An antibody Fv against a nucleotidyltransferase from Candidatus Shapirobacteria

The starting design was an antibody Fv that sat against a helical face of a nucleotidyltransferase from Candidatus Shapirobacteria, with VH making most of the contacts. All structures were models, and each gain, loss or preservation of binding was assessed by computation, not measured.

Target sequence: MYNGDRKVSKKDLIIAKEYLLWLKKNGVRFNKGYIFGSRAKGTARKDSDLDICIVSDDFGKDLHDQRVELMNLSMKISDIIEPHPMTTVDFNDKYNTLAYEVKKWGVVV

Starting design: VH: EVQLVESGGGVVQPGGSLRLSCAASGFSIKDDYVHWVRQAPGKGLEWVSVILTIRQIKYYADSVKGRFSISRDDSKNSLYLQMNSLRTEDTALYYCAKLKFLGVDVDDDDEEDEDVWGQGTTVTVSS VL: QSVLTQPPSASGTPGQRVTISCSGSSSNIEDDDVNWYQQLPGTAPKLLIYSNNKRPSGVPDRFSGSKSGTSASLAISGLQSEDEADYYCAAVDIHEVTVFGGGTKLTVL

A model of the two together, with the target as the first chain:
Amino acid sequence: MYNGDRKVSKKDLIIAKEYLLWLKKNGVRFNKGYIFGSRAKGTARKDSDLDICIVSDDFGKDLHDQRVELMNLSMKISDIIEPHPMTTVDFNDKYNTLAYEVKKWGVVV
Amino acid sequence: EVQLVESGGGVVQPGGSLRLSCAASGFSIKDDYVHWVRQAPGKGLEWVSVILTIRQIKYYADSVKGRFSISRDDSKNSLYLQMNSLRTEDTALYYCAKLKFLGVDVDDDDEEDEDVWGQGTTVTVSS
Amino acid sequence: QSVLTQPPSASGTPGQRVTISCSGSSSNIEDDDVNWYQQLPGTAPKLLIYSNNKRPSGVPDRFSGSKSGTSASLAISGLQSEDEADYYCAAVDIHEVTVFGGGTKLTVL
Repeated sequence: MYNGDRKVSKKDLIIAKEYLLWLKKNGVRFNKGYIFGSRAKGTARKDSDLDICIVSDDFGKDLHDQRVELMNLSMKISDIIEPHPMTTVDFNDKYNTLAYEVKKWGVVV
Repeated sequence: EVQLVESGGGVVQPGGSLRLSCAASGFSIKDDYVHWVRQAPGKGLEWVSVILTIRQIKYYADSVKGRFSISRDDSKNSLYLQMNSLRTEDTALYYCAKLKFLGVDVDDDDEEDEDVWGQGTTVTVSS
Repeated sequence: QSVLTQPPSASGTPGQRVTISCSGSSSNIEDDDVNWYQQLPGTAPKLLIYSNNKRPSGVPDRFSGSKSGTSASLAISGLQSEDEADYYCAAVDIHEVTVFGGGTKLTVL
């Protein structure tokens, strides 16, 4: 059983942090980013995606276009990044299953 | 043993240039974040610049943007700060520092989560 | 303009508990991790606290950190004369790698 904080590889954390810095440099505003999914749980294979949840007050009306923009920006950093934009409202919704997973297993970047 | 050693400081007139060097040992500079941080005499710490690892994206404090340029030479395991158009307010002791800003435990087999600072190199800008 | 505010000085007598505050905003302290640095006269800064409340190896447990809302605090219990130093908080942020507070000069009376 985990001791409170989940361990991620240093490599994955560097990829995620440099991606988030790149997002901010390109005008994407967000509150927090989280690594989640298999890499946060310690069950990832070498070819697994790096799932990153990006929580922002600015998201919401056009999540498809926002996800496309986030994917395009990820190409600068690494092709294993799978971005998941989420509004702050959905992140705080206790019945949102993705938000629940991110809160339970996610690692703040 | 992880170690950082700064050099290249000196005395210059306003408008002049200096190039600072930071030699790293005990780790590969391409794999970690090494920053420039400065401290004016009798003043606090001021972050100056960092170069990122994957694509070497460069970040600067607003006070130095357009005048300072950070670079890294992986073959020499060294970090550089080219300082142009120097001003009297750039007078400071300049540190390079390996700052671990990762806020979570990494895999136990990977890394220790400790900062390393050099001793600094003095830059004095005076007319 | 500084986004992290510390009192310029603090004092205590040996054996006392002293706290040093660091006030910020939702965009730095609330959202980001806070580190604390000790700088003895004539020396490079030393990391004292990281990730709000964690101590690196070799730092005595009489140093502790906490964060609540937009404020962070460094506590030093069992104050000793060698604790006389400058103390800096820093916000560790993915887009501004480190922003330092103005520093607090601690005098041990």

Residues are numbered sequentially along each chain, not by an antibody scheme; binder residues are marked VH or VL, and unmarked ones belong to the target. CDR-H1 and CDR-H2 gathered around the target's Ile14, Ile15 and Glu18. The acidic CDR-H3 reached toward Lys7, Val8 and Lys10, while CDR-L3 lay against Lys17 and Leu21. Each new design was made from, and compared with, the incumbent, the best design up to that point.

The first design put alanine in place of VL Asp31, which had no steady target contact, and asparagine in place of VL His95, which rested on Leu21. Predicted binding was essentially unchanged, and the starting design remained the incumbent. The alanine made no contact and the asparagine only grazed Leu21, suggesting that little depended on the histidine's packing.

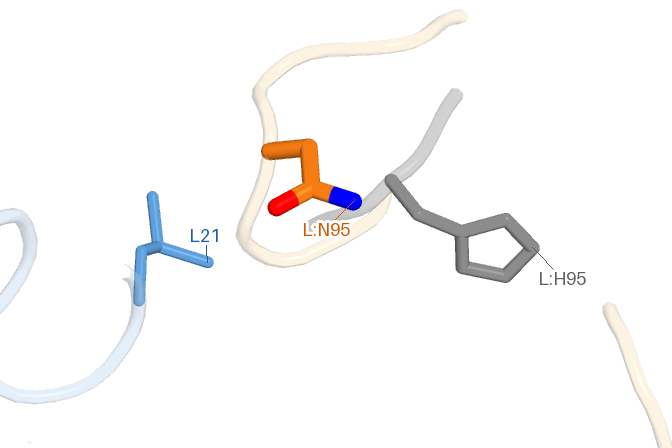
Asparagine in place of VL His95 near target Leu21, with the old side chain gray, the new one orange and target residues blue. The close-ups each come from a single predicted structure, whose polar contacts are dashed; a bond that most other predictions lack is treated as absent in the text.

Next came threonine in place of VH Tyr33 and lysine in place of VH Arg55. The tyrosine had packed against Ile14 and Glu18 and hydrogen-bonded to the latter, while the arginine lay against Lys76. The pair was predicted to weaken binding greatly, and no reliable pose emerged. Threonine probably could not match the ring's reach, although the two mutations were not tested apart.

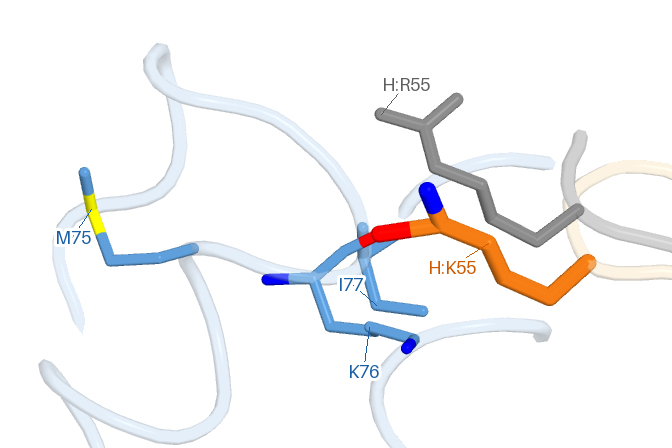
Lysine in place of VH Arg55, with target Met75, Lys76 and Ile77.

The third design had arginine in place of VH Val104, which packed against Leu13 and Val107, and again alanine in place of the noncontacting VL Asp31. It was predicted to bind better and became the incumbent, carrying both mutations forward. The arginine only brushed Val108 and the alanine touched nothing, but VH Asp105 gained a backbone-to-backbone hydrogen bond with Val8, and VH Asp113 came against Lys10. The benefit may therefore have come from a resettling of CDR-H3.

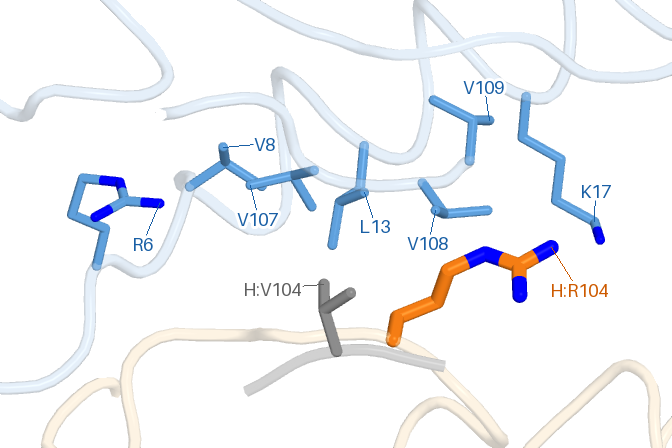
Arginine in place of VH Val104, with target residues including Leu13, Val107 and Val108.

Valine in place of VH Ile54 was then combined with isoleucine in place of VH Glu112. The original isoleucine, in CDR-H2, packed against Ile15, Glu18 and Ile77, and its backbone hydrogen-bonded to Glu18; the glutamate only skimmed Lys10. Predicted binding was sharply reduced, and the complex could not be modelled with confidence. Valine, one carbon smaller, may have underfilled the space between the target's isoleucines, though the loss of an acid near Lys10 could also have mattered.

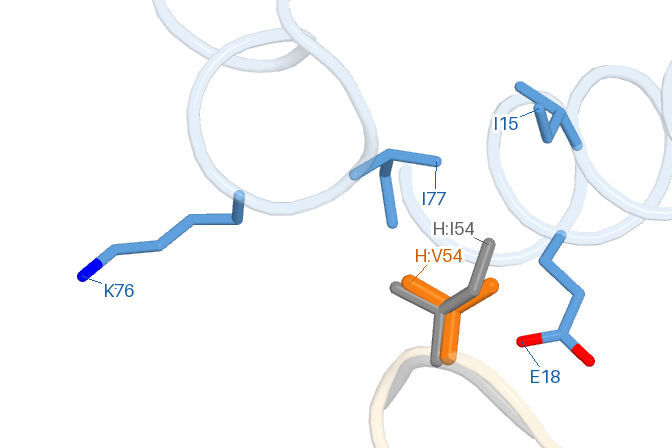
Valine in place of VH Ile54, with target Ile15, Glu18, Lys76 and Ile77.

The fifth design placed tyrosine at VH Arg55, which now lay against Trp22, Lys76 and Ile77, and phenylalanine at VH Tyr59, which grazed Leu21. It also had phenylalanine in place of VH Asp105, which bonded to Val8 and touched Val107, and serine in place of VL Lys54, a positive charge near Lys7. Together these were predicted to destabilize the complex. VH Tyr55 kept Trp22 and Lys76 but not Ile77, VH Phe59 still grazed Leu21, and the serine made no contact. VH Phe105 lost the backbone bond, and the salt bridge from VL Glu96 to Lys17 disappeared. These losses probably outweighed any relief of repulsion.

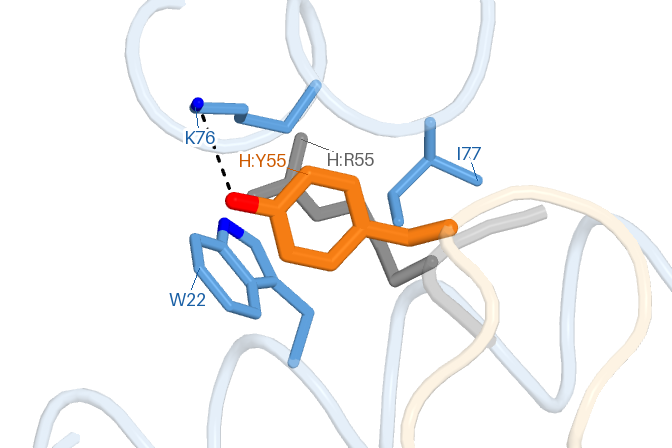
Tyrosine in place of VH Arg55, with target Trp22, Lys76 and Ile77.

Another design set tryptophan in place of VH Asp31, at the edge of Ile14, and tyrosine in place of VH Ile54, between Ile15 and Ile77. Methionine replaced VH Asp105, beside Val8 and Val107, and glutamate replaced VH Val106, which packed against Lys10 and Leu13. This design was predicted to bind far worse. In a shifted pose the tryptophan found Lys11 and VH Thr53 reached Ile14, but the tyrosine lost Ile77, the methionine merely brushed Leu13, and the glutamate had no lasting partner. VH Asp113 also lost its packing on Lys10. The new bulk seems to have displaced the binder from its close fit.

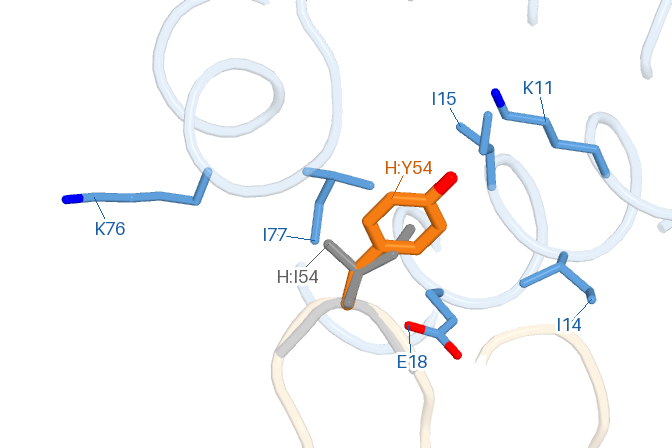
Tyrosine in place of VH Ile54, with target residues including Ile15, Glu18 and Ile77.

The seventh design changed CDR-H3 residues that only lightly touched the target: isoleucine in place of VH Arg104 near Val108, arginine in place of VH Asp107 near Lys7 and Val8, and glutamate in place of VH Asp110 near Lys10. Arginine also replaced VL Lys54, close to Lys7. Predicted binding stayed about the same, and the incumbent was kept. VH Arg107 packed against Lys7 and Val8, VH Glu110 met Ser9, VH Ile104 grazed Leu13, and VL Arg54 made no steady contact. This rim appeared tolerant, with no strict need for arginine at VH 104.

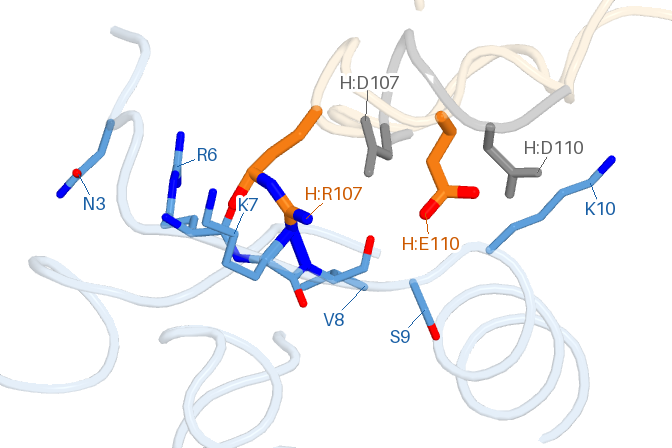
Arginine and glutamate in place of VH Asp107 and VH Asp110, with target residues including Lys7, Val8, Ser9 and Lys10.

Isoleucine in place of VH Tyr33 and threonine in place of VH Ile54 next altered two partners of Glu18. With them came isoleucine in place of VH Phe101, which packed against Lys10 and Ile14, and asparagine in place of VH Asp108, at the fringe of Lys7. The combination was predicted to destabilize the complex severely, and gave no trustworthy pose. Shrinking several side chains around Ile14 and Glu18 plausibly removed too much packing.

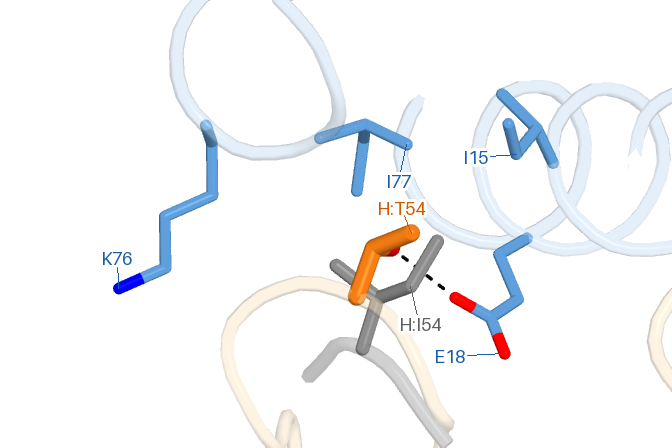
Threonine in place of VH Ile54, with target Ile15, Glu18, Lys76 and Ile77.

In the ninth design, arginine replaced VH Tyr33, over Ile14 and Glu18, and tyrosine replaced VH Phe101, over Lys10 and Ile14. Tryptophan stood in place of both VH Arg104, near Val108, and VH Val106, against Lys10 and Leu13. Predicted binding was greatly reduced. The pose moved, and although VH Arg33 formed a salt bridge with Glu18 and VH Trp104 packed against Leu13, VH Tyr101 and VH Trp106 held no steady contact. VH Asp105 lost its bond to Val8. A new ion pair evidently did not compensate for the lost packing.

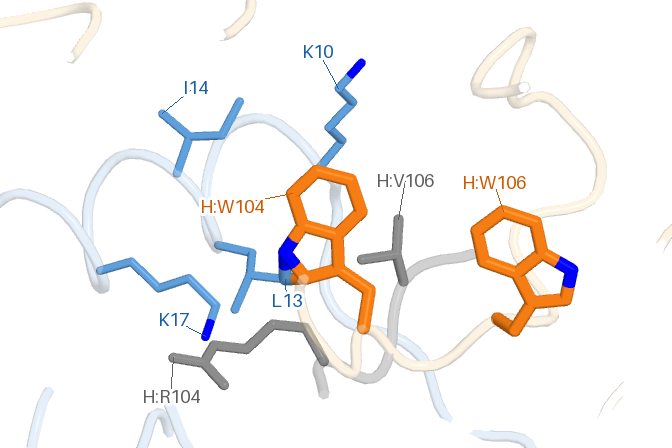
Tryptophan in place of VH Val106 and VH Arg104, with target Lys10, Leu13, Ile14 and Lys17.

Arginine in place of VH Thr53, which hydrogen-bonded to Glu18 through both backbone and side chain, was paired with tyrosine in place of VH Val106, the neighbor of Lys10 and Leu13. The design was predicted to bind much worse, and its placement was uncertain. Arginine can pair with glutamate, but one or both new side chains may have been too large for their sites.

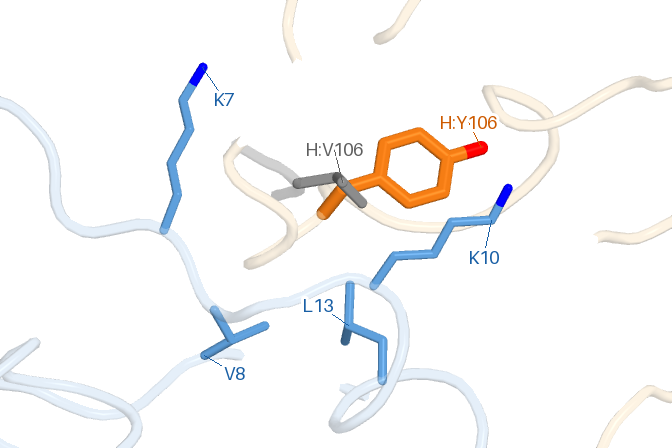
Tyrosine in place of VH Val106, with target Lys7, Val8, Lys10 and Leu13.

The eleventh design had phenylalanine in place of VH Thr53, bonded to Glu18, and tryptophan in place of VH Asp105, bonded to Val8. Threonine replaced VH Asp113, which formed a salt bridge with Lys10, and tryptophan replaced VL Glu96, which formed one with Lys17 and touched Leu21. The mutations were predicted to weaken binding drastically, leaving no dependable model of the complex. Removing acids from a lysine-rich face while adding large rings probably spoiled both charge and shape complementarity.

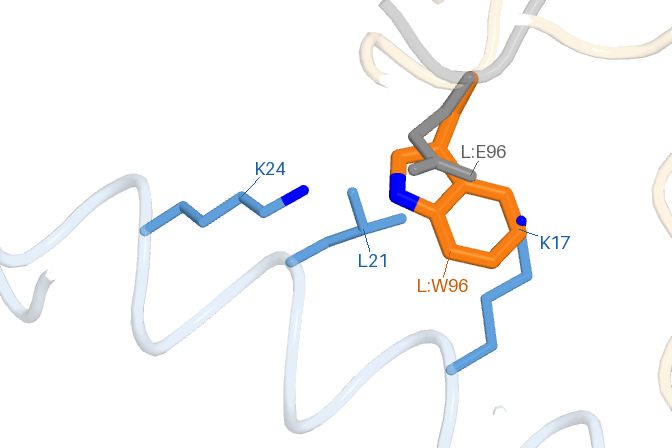
Tryptophan in place of VL Glu96, with target Lys17, Leu21 and Lys24.

Glycine then replaced VH Lys98, whose positive charge lay near Lys10, and threonine replaced VH Phe101, which covered Lys10 and Ile14. Predicted binding was reduced by a wide margin, with no convincing pose. Any relief of repulsion was presumably outweighed by losing the ring, or by glycine loosening the base of CDR-H3.

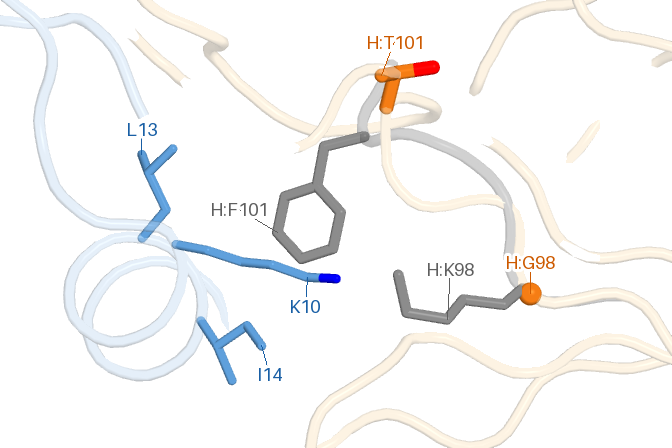
Threonine in place of VH Phe101 and glycine in place of VH Lys98, with target Lys10, Leu13 and Ile14.

The thirteenth design put tyrosine in place of VH Asp32, a salt-bridge partner of Lys10, and tryptophan in place of VH Leu52, which packed against Glu18. Leucine replaced VH Ile54, against Ile15 and Ile77, and glutamine replaced VH Asp105, beside Val8. The result was predicted to bind far worse and could not be reliably placed. The lost ion pair, crowding near Glu18 and leucine's different branching were all possible causes.

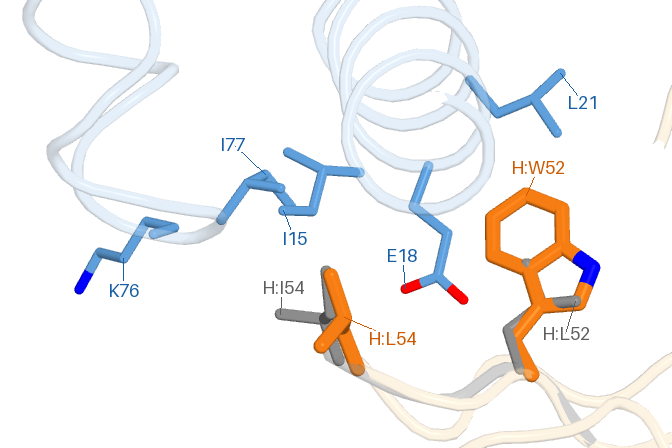
Leucine in place of VH Ile54 and tryptophan in place of VH Leu52, with target residues including Ile15, Glu18 and Ile77.

Leucine in place of VH Arg55, which lay against Trp22, Lys76 and Ile77, was next joined by glutamate in place of VH Ile57, which just reached Lys25. The pair was predicted to strengthen binding, and both mutations passed into a new incumbent. The leucine kept the arginine's partners, added packing against Glu18 and Leu21, and hydrogen-bonded to Glu18 through its backbone. The glutamate formed a salt bridge with Lys25, and VH Asp32 settled against Lys10. Both changes made chemical sense: an aliphatic group replaced a positive charge on a largely nonpolar patch beside a lysine, and an exposed lysine gained a counterion. Their separate shares were unknown.

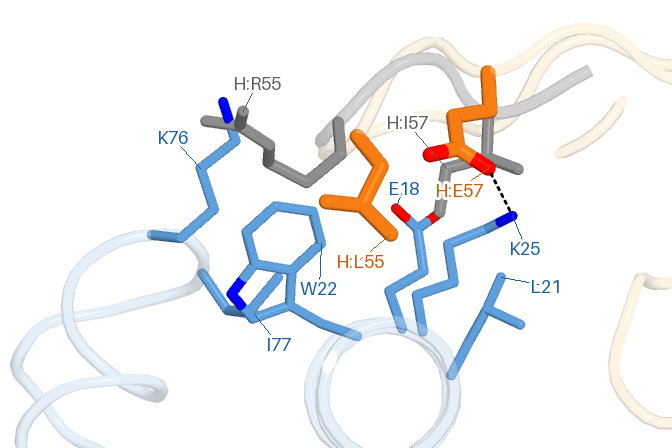
Leucine in place of VH Arg55 and glutamate in place of VH Ile57, with target residues including Trp22, Lys25 and Ile77.

The fifteenth design had serine in place of the noncontacting VH Lys30, glutamate in place of VH Asp32 at Lys10, and isoleucine in place of VH Thr53 at Glu18. Threonine replaced VH Val106, by then only loosely touching Lys7, Val8, Lys10 and Leu13. Predicted binding was improved, and this design became the incumbent with all four mutations. VH Glu32 preserved the salt bridge, while VH Ile53 gave up the hydroxyl's hydrogen bond, kept the backbone one and packed against Ile14. The serine remained free and the threonine skimmed Val8 and Leu13. VL Ile94 gained packing against Lys17 and Leu21 and a backbone hydrogen bond to Lys17, though VH Leu55 left Leu21. Better nonpolar packing was a likely explanation, but no single mutation could be credited.

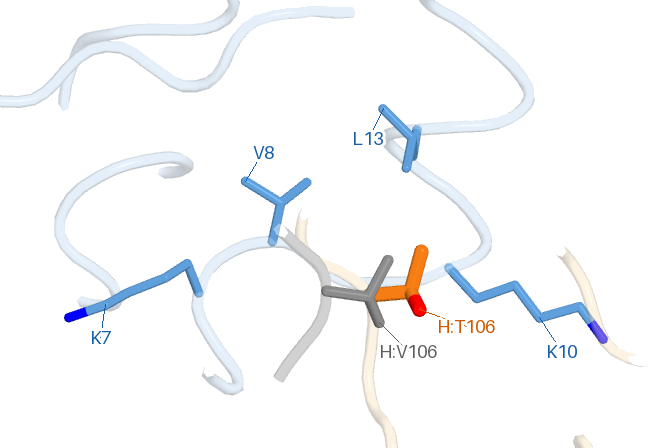
Threonine in place of VH Val106, with target Lys7, Val8, Lys10 and Leu13.

Phenylalanine in place of VH Tyr33, which packed against Ile14, Lys17 and Glu18 and hydrogen-bonded to Glu18, was accompanied by glutamate in place of the noncontacting VH Asp109. This design was predicted to bind worse. The phenylalanine retained only Ile14, the glutamate still touched nothing, and VH Arg104 lost its packing against Val109. The tyrosine's hydroxyl had probably both satisfied Glu18 and held the ring in position.

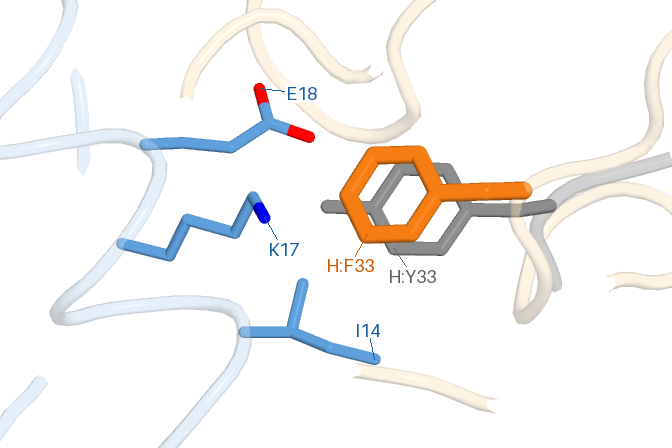
Phenylalanine in place of VH Tyr33, with target Ile14, Lys17 and Glu18.

The fifteenth design thus stood as the best, with a confidently modelled interface, and was predicted to bind far better than the start. It carried Ser30, Glu32, Ile53, Leu55, Glu57, Arg104 and Thr106 in VH, and Ala31 in VL.

Final design: VH: EVQLVESGGGVVQPGGSLRLSCAASGFSISDEYVHWVRQAPGKGLEWVSVILIILQEKYYADSVKGRFSISRDDSKNSLYLQMNSLRTEDTALYYCAKLKFLGRDTDDDDEEDEDVWGQGTTVTVSS VL: QSVLTQPPSASGTPGQRVTISCSGSSSNIEADDVNWYQQLPGTAPKLLIYSNNKRPSGVPDRFSGSKSGTSASLAISGLQSEDEADYYCAAVDIHEVTVFGGGTKLTVL

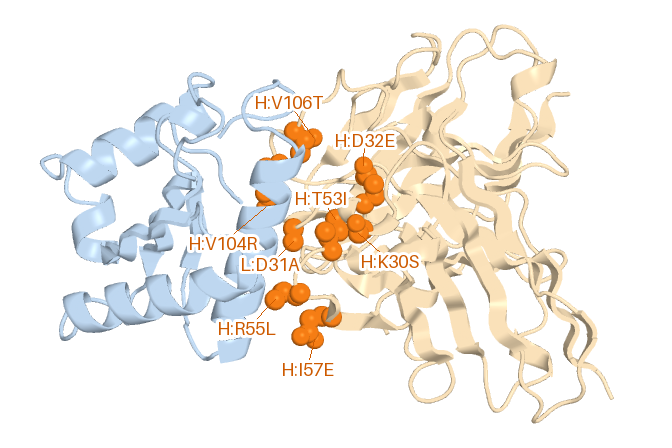
The final complex, with the target pale blue, the binder pale orange and side chains that differ from the start as orange spheres.

The predictions favored a close nonpolar fit around the target's Ile14, Ile15 and Ile77, with Glu18 held by hydrogen bonds. That meant tyrosine at VH 33, phenylalanine at VH 101, and aliphatic side chains along CDR-H2: isoleucine at VH 53 and VH 54, and leucine at VH 55. Around this core they favored acids facing lysines, with VH 32 and VH 113 at Lys10, VH 57 at Lys25, and VL 96 at Lys17, beside the packing of VL Ile94.

Every design that replaced VH Tyr33, VH Ile54, VH Phe101 or VH Asp105 was predicted to bind worse, although each carried other mutations too. The predictions also argued against bulky residues at VH 53 and VH 106, and against trading salt bridges for aromatic rings. VL 95 and the lightly engaged VH 104, VH 107 and VH 110 appeared to leave more room for variation.